Student: The target is a LuxR family transcriptional regulator from Alcaligenaceae: MADIQHPASSLFSALTPRERDVMDYVARGKPNKIIAAELGVSQRTIEAHRARIFQKMQVRNAVELAHCVLAQRS

The starting binder is a nanobody: QWQLVESGGGLVQAGGSLRLSCTASGFTSSIDLAGWYRQTAGNEREWVAFIISDGTTEYADSVKGRFTISRDNAKNTVYLQMNSLKPEDTAVYYCAALFSGRTRASWGQGTPVTVSS

Computed backbone of the complex, before any changes:
């Protein structure tokens, strides 16, 4: 786990509904091209959402994000 | 009904190896995301290893080079091969999996591992 000490559940509340949709794809390892096609937006839009999601969730990459999603059961 | 079941834990001497298994029983969708965690008494669960649907793996720094996560899709099973075990690896090990079509992960009940010197 990265150096994150915040409860993951409270950080999830800072995400917009669209960011939550994108996060669910990113955490599952979907490439940006597939996410963009599924959501009907450009890959550049997905890249912007990923950056904001990582910042809000205080993670550095998709693997750390996936960990937060796995842990949210608590 | 289905559940995640960990197995393969036990007592082992330092330097030894164990292979943990985590099997989803019953009818389930495919595993999109799976991980192993461990917990010692009085502490929060610590992430150990992670595997996603495309085969990408990651490991906590404390276990890199010693532990390997893998998956057998035909058996709906995730493994953790633990080599060069140290006393500080002593913990209850839990698996978690996020299945396609589910929004929250499922957790196993845990399998204890004790590494003695």
């Amino acid at each position: 786990m990265a150096d994150i000490q915040h409860p993951a559940s409270s950080l999830f509340s800072a995400l917009t509904p669209r960011e939550r949709d994108v996060m669910d794809y990113v955490a599952r390892g979907k490439p940006n091209k597939i996410i963009a096609a599924e959501l009907g937006v450009s890959q550049r839009t997905i890249e912007a959402h990923r950056a904001r999601i990582f910042q809000k969730m205080q993670v550095r990459n998709a693997v750390e994000l996936a960990h937060c999603v796995l842990a949210q059961r608590s | 009904q289905w559940q995640l079941v960990e197995s393969g834990g036990g007592l082992v001497q330092a330097g030894g190896s164990l292979r943990l298994s985590c099997t989803a029983s019953g009818f389930t969708s495919s595993i999109d995301l799976a991980g192993w965690y461990r917990q010692t008494a009085g502490n929060e669960r610590e992430w150990v290893a992670f595997i996603i649907s495309d085969g990408t793996t990651e490991y906590a720094d404390s276990v890199k080079g010693r532990f390997t996560i893998s998956r057998d899709n035909a058996k709906n099973t995730v493994y953790l091969q633990m080599n060069s075990l140290k006393p500080e690896d002593t913990a209850v090990y839990y698996c978690a999996a996020l299945f396609s079509g589910r929004t929250r992960a499922s957790w196993g009940q845990g399998t204890p591992v004790t590494v003695s010197s």

Tutor: Every structure and change in binding described here is predicted, not measured.

Student: Numbering each chain sequentially, what does Arg102Glu in the binder's CDR3 do?

Tutor: The predicted effect is neutral, so the starting design remains the parent. Neither version has a reliable placement on the target, leaving no contacts with which to interpret the charge reversal.

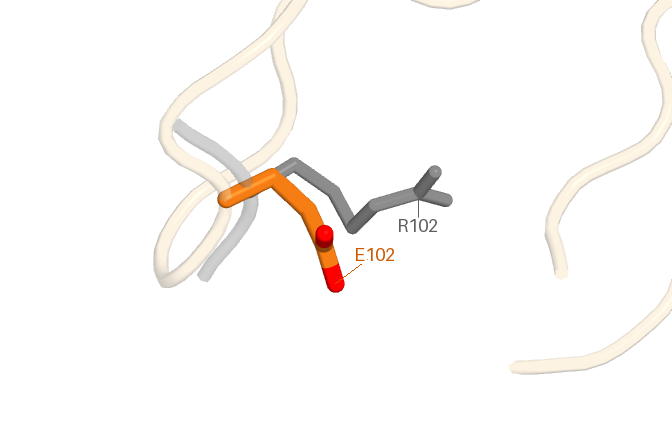
Arg102Glu, with the old side chain gray and the new one orange; target residues, otherwise blue, are too distant to appear. Throughout, dashed lines are the polar contacts of just the one model drawn; the description keeps to bonds found in a majority of the models.

Student: What about Leu33Asp, in CDR1?

Tutor: It is expected to reduce affinity. A hydrophobic side chain becomes an acid, but both poses are uncertain, so the cause is unclear.

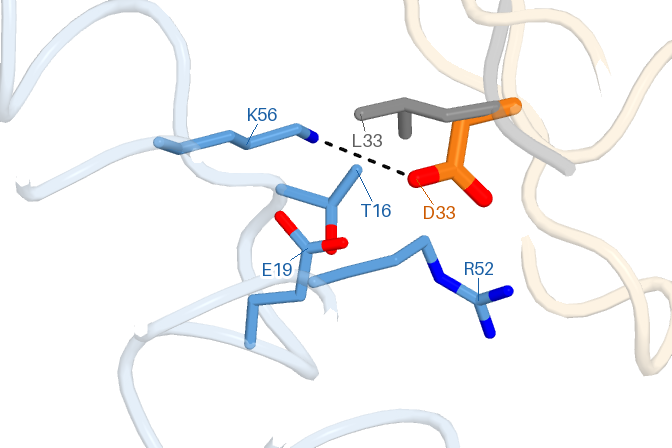
Leu33Asp, with the parent overlaid on the candidate's pose, near target Thr16, Glu19, Arg52 and Lys56.

Student: And Phe50Trp, in CDR2?

Tutor: The predicted effect is negative, and phenylalanine stays. Tryptophan has a larger ring system, though without a dependable pose I cannot identify a clash.

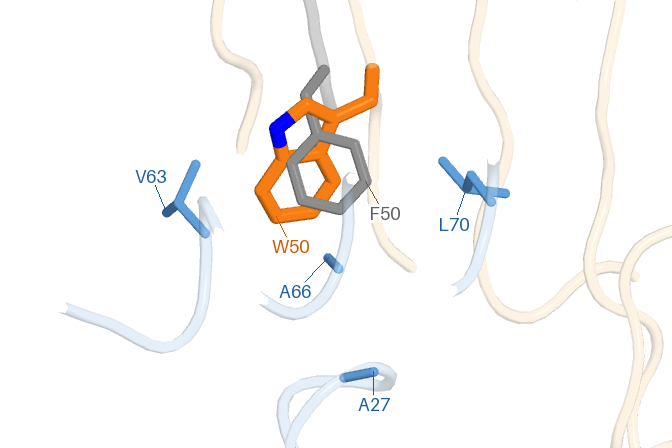
Phe50Trp beside target Ala27, Val63, Ala66 and Leu70.

Student: How does Leu33Ser fare?

Tutor: Expected affinity is about the same, and the replacement is set aside. With either leucine or the small, polar serine, the binder's placement is unresolved.

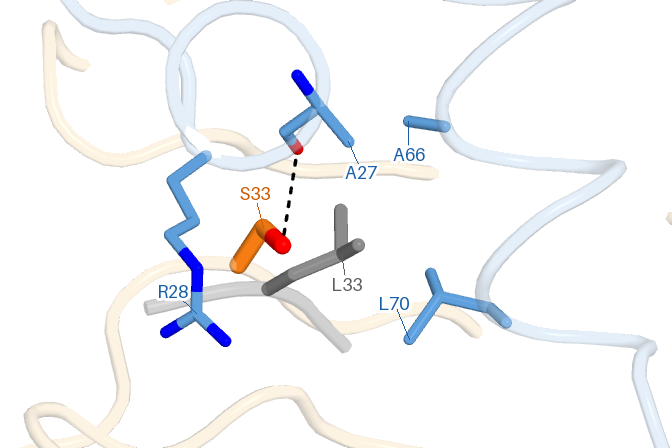
Leu33Ser beside target Ala27, Arg28, Ala66 and Leu70.

Student: What happens with Thr56Ser, in CDR2?

Tutor: The predicted effect is positive, and this candidate becomes the parent. A credible pose now emerges, in which Ser56 just grazes target Val63. Serine keeps threonine's hydroxyl and drops its methyl group, which might ease the loop's approach, but so faint a contact does not explain the gain.

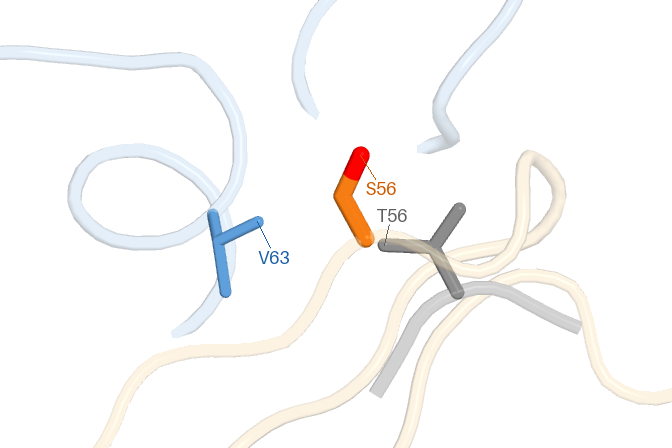
Thr56Ser beside target Val63.

Student: What does Leu33Ser do on this parent?

Tutor: Here it is expected to enhance affinity, so the parent now carries Leu33Ser/Thr56Ser. Leucine lies against target Ala27, Arg28, Ala66 and Leu70; serine trades that packing for a hydrogen bond to the Ala27 backbone.

The binder's framework also gains contacts: Glu44 hydrogen-bonds to target His6, while Trp47 meets target Ile4 and bonds through its backbone to target Gln5. A backbone hydrogen bond between binder Ala105 and target Arg73 is lost. The smaller residue may let the nanobody settle differently. Since the same replacement is neutral alongside binder Thr56, its value depends on context.

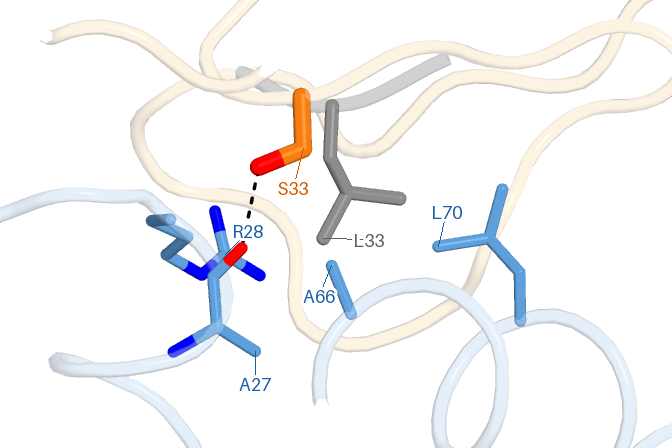
Leu33Ser among target Ala27, Arg28, Ala66 and Leu70.

Student: And Ser33His at the same position?

Tutor: The predicted effect is strongly negative. Serine's bond to the backbone of target Ala27 gives way to an uncertain pose. Histidine can hydrogen-bond too, but its ring may be too bulky to reproduce that geometry.

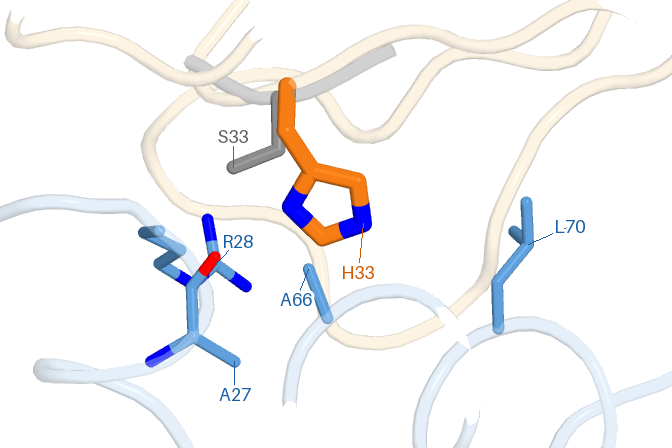
Ser33His with target Ala27, Arg28, Ala66 and Leu70.

Student: How about Ser33Asp?

Tutor: That is expected to reduce affinity sharply, and the binder can no longer be placed reliably. If serine donates its hydrogen bond to the carbonyl of target Ala27, a charged aspartate cannot substitute. Burying a charge beside nonpolar residues could add to the cost.

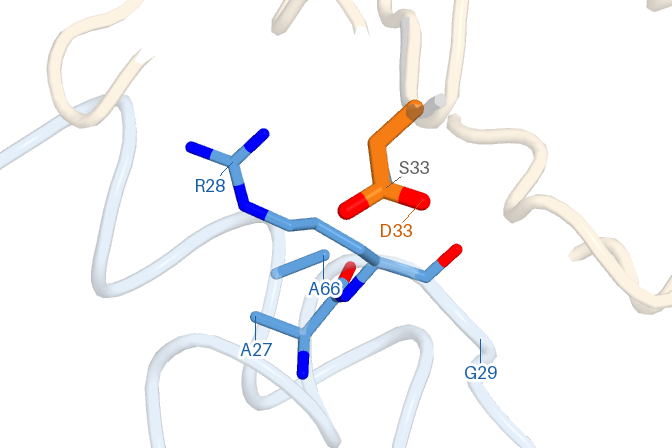
Ser33Asp overlaid on the parent's pose, with target Ala27, Arg28, Gly29 and Ala66.

Student: Next door in CDR1, what does Asp32Trp do?

Tutor: It has a large negative predicted effect. Asp32 rests against target Arg28 and forms salt bridges with both Arg28 and Lys30. Tryptophan has no charge to offer this basic pair, which may be why no convincing pose remains.

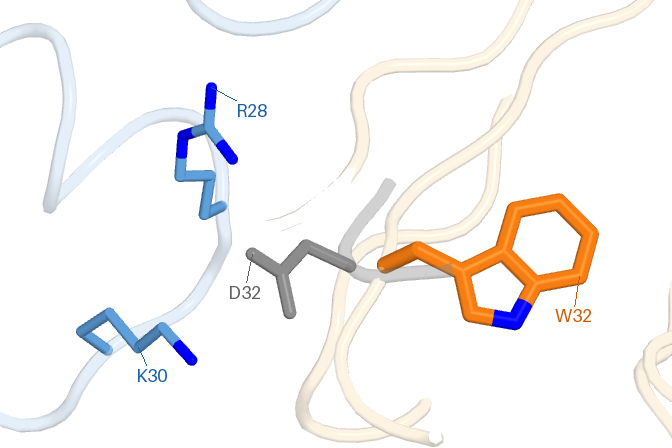
Asp32Trp overlaid on the parent's pose, with target Arg28 and Lys30.

Student: And Ser53Asp, in CDR2?

Tutor: This replacement is expected to reduce affinity. Serine's side chain hydrogen-bonds to the backbone of target Arg28 and Gly29. Aspartate loses those bonds, although it keeps the backbone-to-backbone bond with Arg28, touches Gly29 and gains a salt bridge to target Lys30. Apparently the new charge pair is worth less than a well-placed hydroxyl.

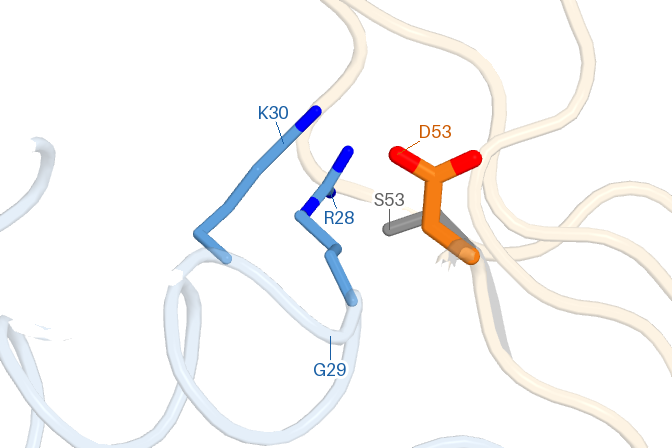
Ser53Asp beside target Arg28, Gly29 and Lys30.

Student: What comes of Asp32Ser?

Tutor: A steep reduction in affinity is expected. The pose becomes doubtful, and serine cannot replace the salt bridges to target Arg28 and Lys30. With both a small and a large residue faring poorly, the missing charge is the likelier cause.

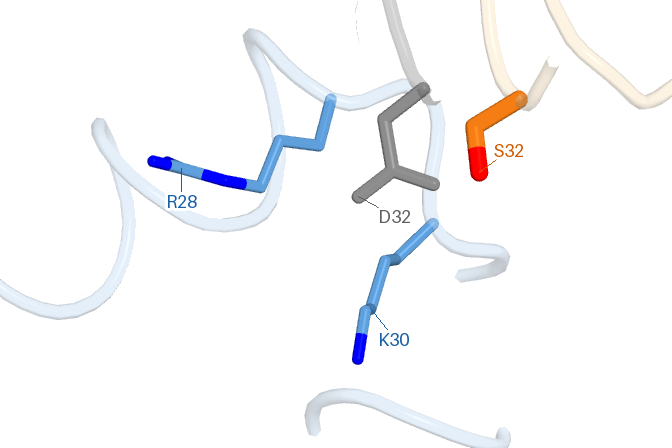
Asp32Ser beside target Arg28 and Lys30.

Student: In CDR3, what about Leu98Asp?

Tutor: Its predicted effect is strongly negative. Leucine nestles against target Arg28 and Leu70, whereas the aspartate candidate has no trustworthy placement. A nearby arginine does not necessarily call for an acid: its long side chain also offers a surface for nonpolar packing.

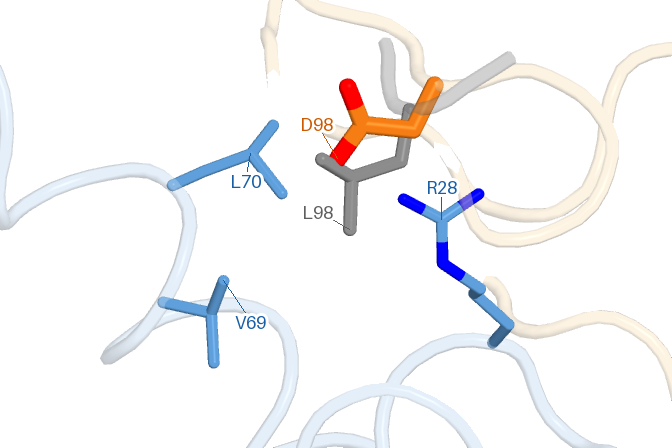
Leu98Asp overlaid on the parent's pose, with target Arg28, Val69 and Leu70.

Student: And Leu98Tyr?

Tutor: It is expected to reduce affinity greatly. Tyrosine still contacts target Arg28 and Leu70, and binder Tyr37 and Trp107 gain packing against Leu70. However, binder Ser33 loses its bond to target Ala27, and Tyr37 loses both its hydrogen bond and its packing with target His67. The larger ring seems to preserve local contacts by shifting the interface elsewhere.

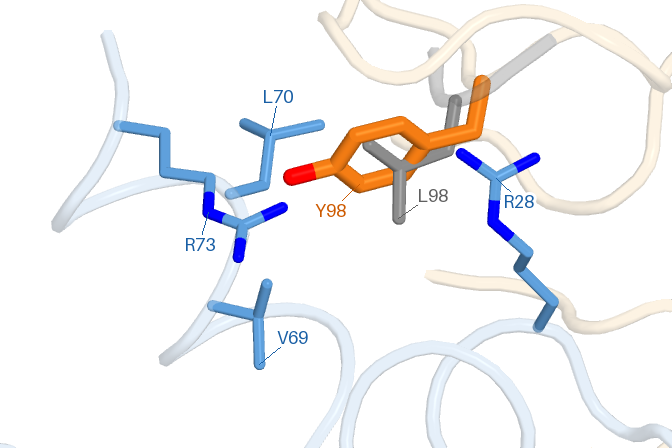
Leu98Tyr with target Arg28, Val69, Leu70 and Arg73.

Student: How does Phe50Arg, in CDR2, compare with the parent?

Tutor: The predicted effect is negative, by a wide margin. Phenylalanine covers target Val63, Ala66, His67 and Leu70, a mostly hydrophobic helix face. Arginine yields no secure pose, plausibly because its charge is costly to bury there.

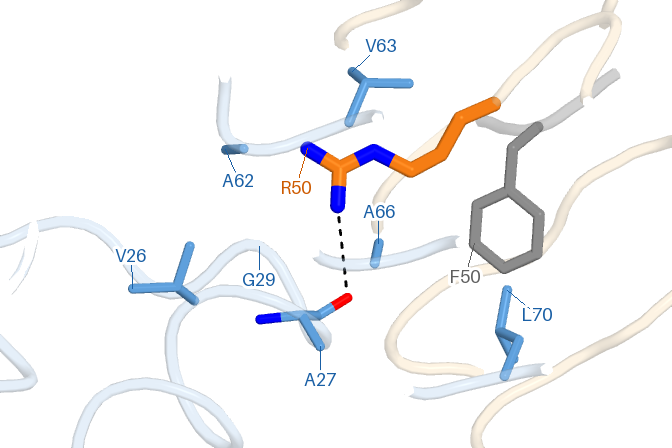
Phe50Arg with target residues including Ala62, Val63, Ala66 and Leu70.

Student: What does Asp32Tyr give?

Tutor: A large reduction in expected affinity. The binder's placement turns uncertain, and tyrosine's neutral hydroxyl is presumably a poor substitute for the carboxylate that pairs with target Arg28 and Lys30.

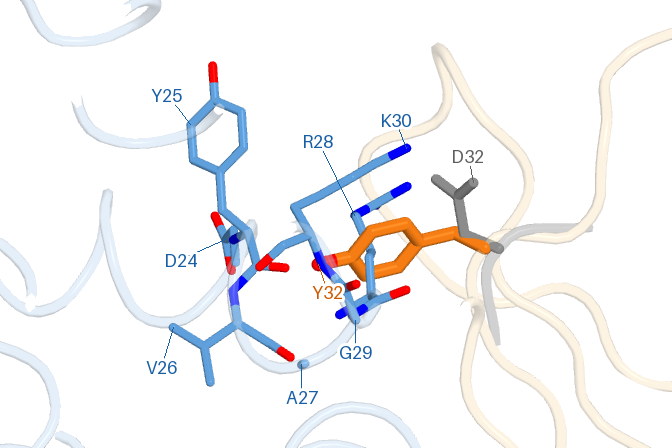
Asp32Tyr overlaid on the parent's pose, with target Asp24 through Lys30.

Student: And Glu58Tyr, in CDR2?

Tutor: The prediction is a strongly negative effect. Glutamate forms a salt bridge with target Arg60, hydrogen-bonds to Asn61 and lies against Asn61 and Val63, though it also sits near the like charge of target Glu64. Tyrosine leaves the pose unresolved, suggesting that glutamate's favorable contacts outweigh that repulsion.

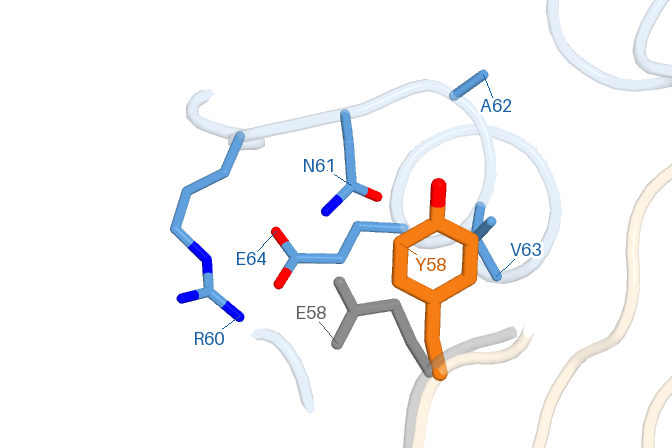
Glu58Tyr overlaid on the parent's pose, with target Arg60 through Glu64.

Student: What about Phe99Leu, in CDR3?

Tutor: It is expected to enhance affinity greatly, and it joins Leu33Ser/Thr56Ser in the parent. Both residues hydrogen-bond to target Arg28 through their backbone, so the differences lie elsewhere. Binder Tyr37 gains packing with target Leu70, binder Thr103 meets target Arg73, and binder Ala105 regains its backbone bond to Arg73. The smaller side chain may help indirectly, by letting CDR3 settle against the helix.

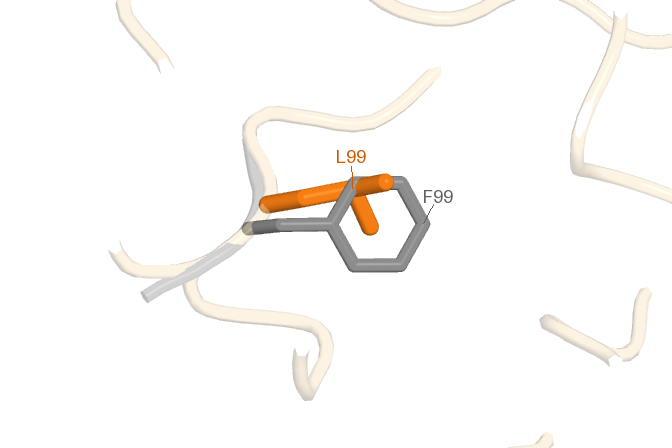
Phe99Leu, with no target residue near enough to be drawn.

Student: How does Ile52Val, in CDR2, fare?

Tutor: The predicted effect is strongly negative. Isoleucine touches target Gly29, Ala62 and Val63; valine, one carbon smaller, misses Ala62. Binder Tyr37 and Thr103 also lose their packing with target Leu70 and Arg73, respectively. Binder Lys64 is no longer near the like charge of target Arg60, but that relief apparently cannot offset the looser fit.

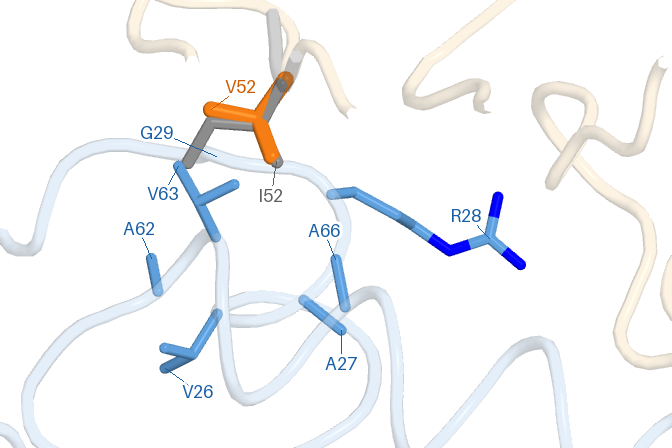
Ile52Val with target residues including Gly29, Ala62 and Val63.

Student: And Asp32Tyr on the current parent?

Tutor: Again it is expected to reduce affinity sharply. Aspartate still bridges target Arg28 and Lys30, and tyrosine gives no reliable pose. The change in CDR3 does not seem to make that charge dispensable.

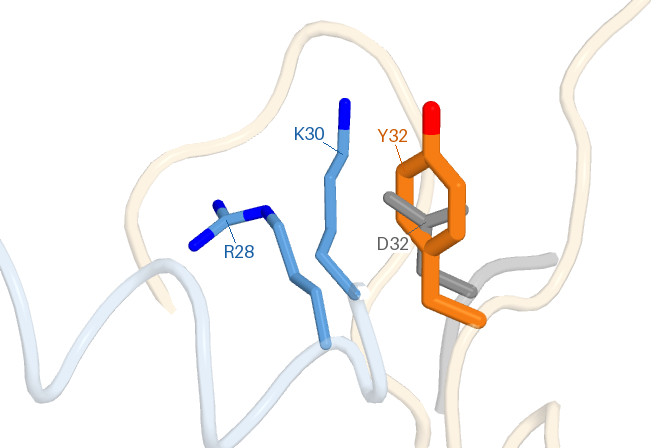
Asp32Tyr beside target Arg28 and Lys30.

Student: Which candidate is best overall?

Tutor: Leu33Ser/Thr56Ser/Phe99Leu, which is expected to enhance affinity greatly over the start. Its sequence is: QWQLVESGGGLVQAGGSLRLSCTASGFTSSIDSAGWYRQTAGNEREWVAFIISDGSTEYADSVKGRFTISRDNAKNTVYLQMNSLKPEDTAVYYCAALLSGRTRASWGQGTPVTVSS

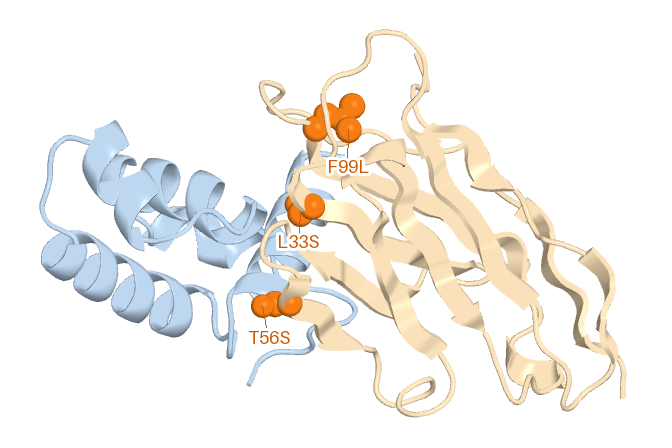
The final complex, with the target pale blue, the binder pale orange and the Leu33Ser/Thr56Ser/Phe99Leu side chains as orange spheres.

Student: What does this target want from a binder?

Tutor: The predictions favor a hydrophobic center, with binder Phe50, Ile52 and Leu98 fitted against the target helix from Ala62 to Leu70 and the neighboring Arg28 and Gly29. Around it they favor acids at binder positions 32 and 58, the first facing target Arg28 and Lys30, the second Arg60. Small hydroxyl side chains at binder positions 33 and 53 suit the target backbone from Ala27 to Gly29. Framework Tyr37, Trp47 and Trp107 extend the binder's contact surface, though no replacement tests them.

Serine at binder position 56 and leucine at 99 are also favored, probably through indirect effects on fit. The predictions argue against removing either acid, putting charge at 33, 50, 53 or 98, introducing rings at 33 or 98, enlarging the ring at 50, or shortening Ile52.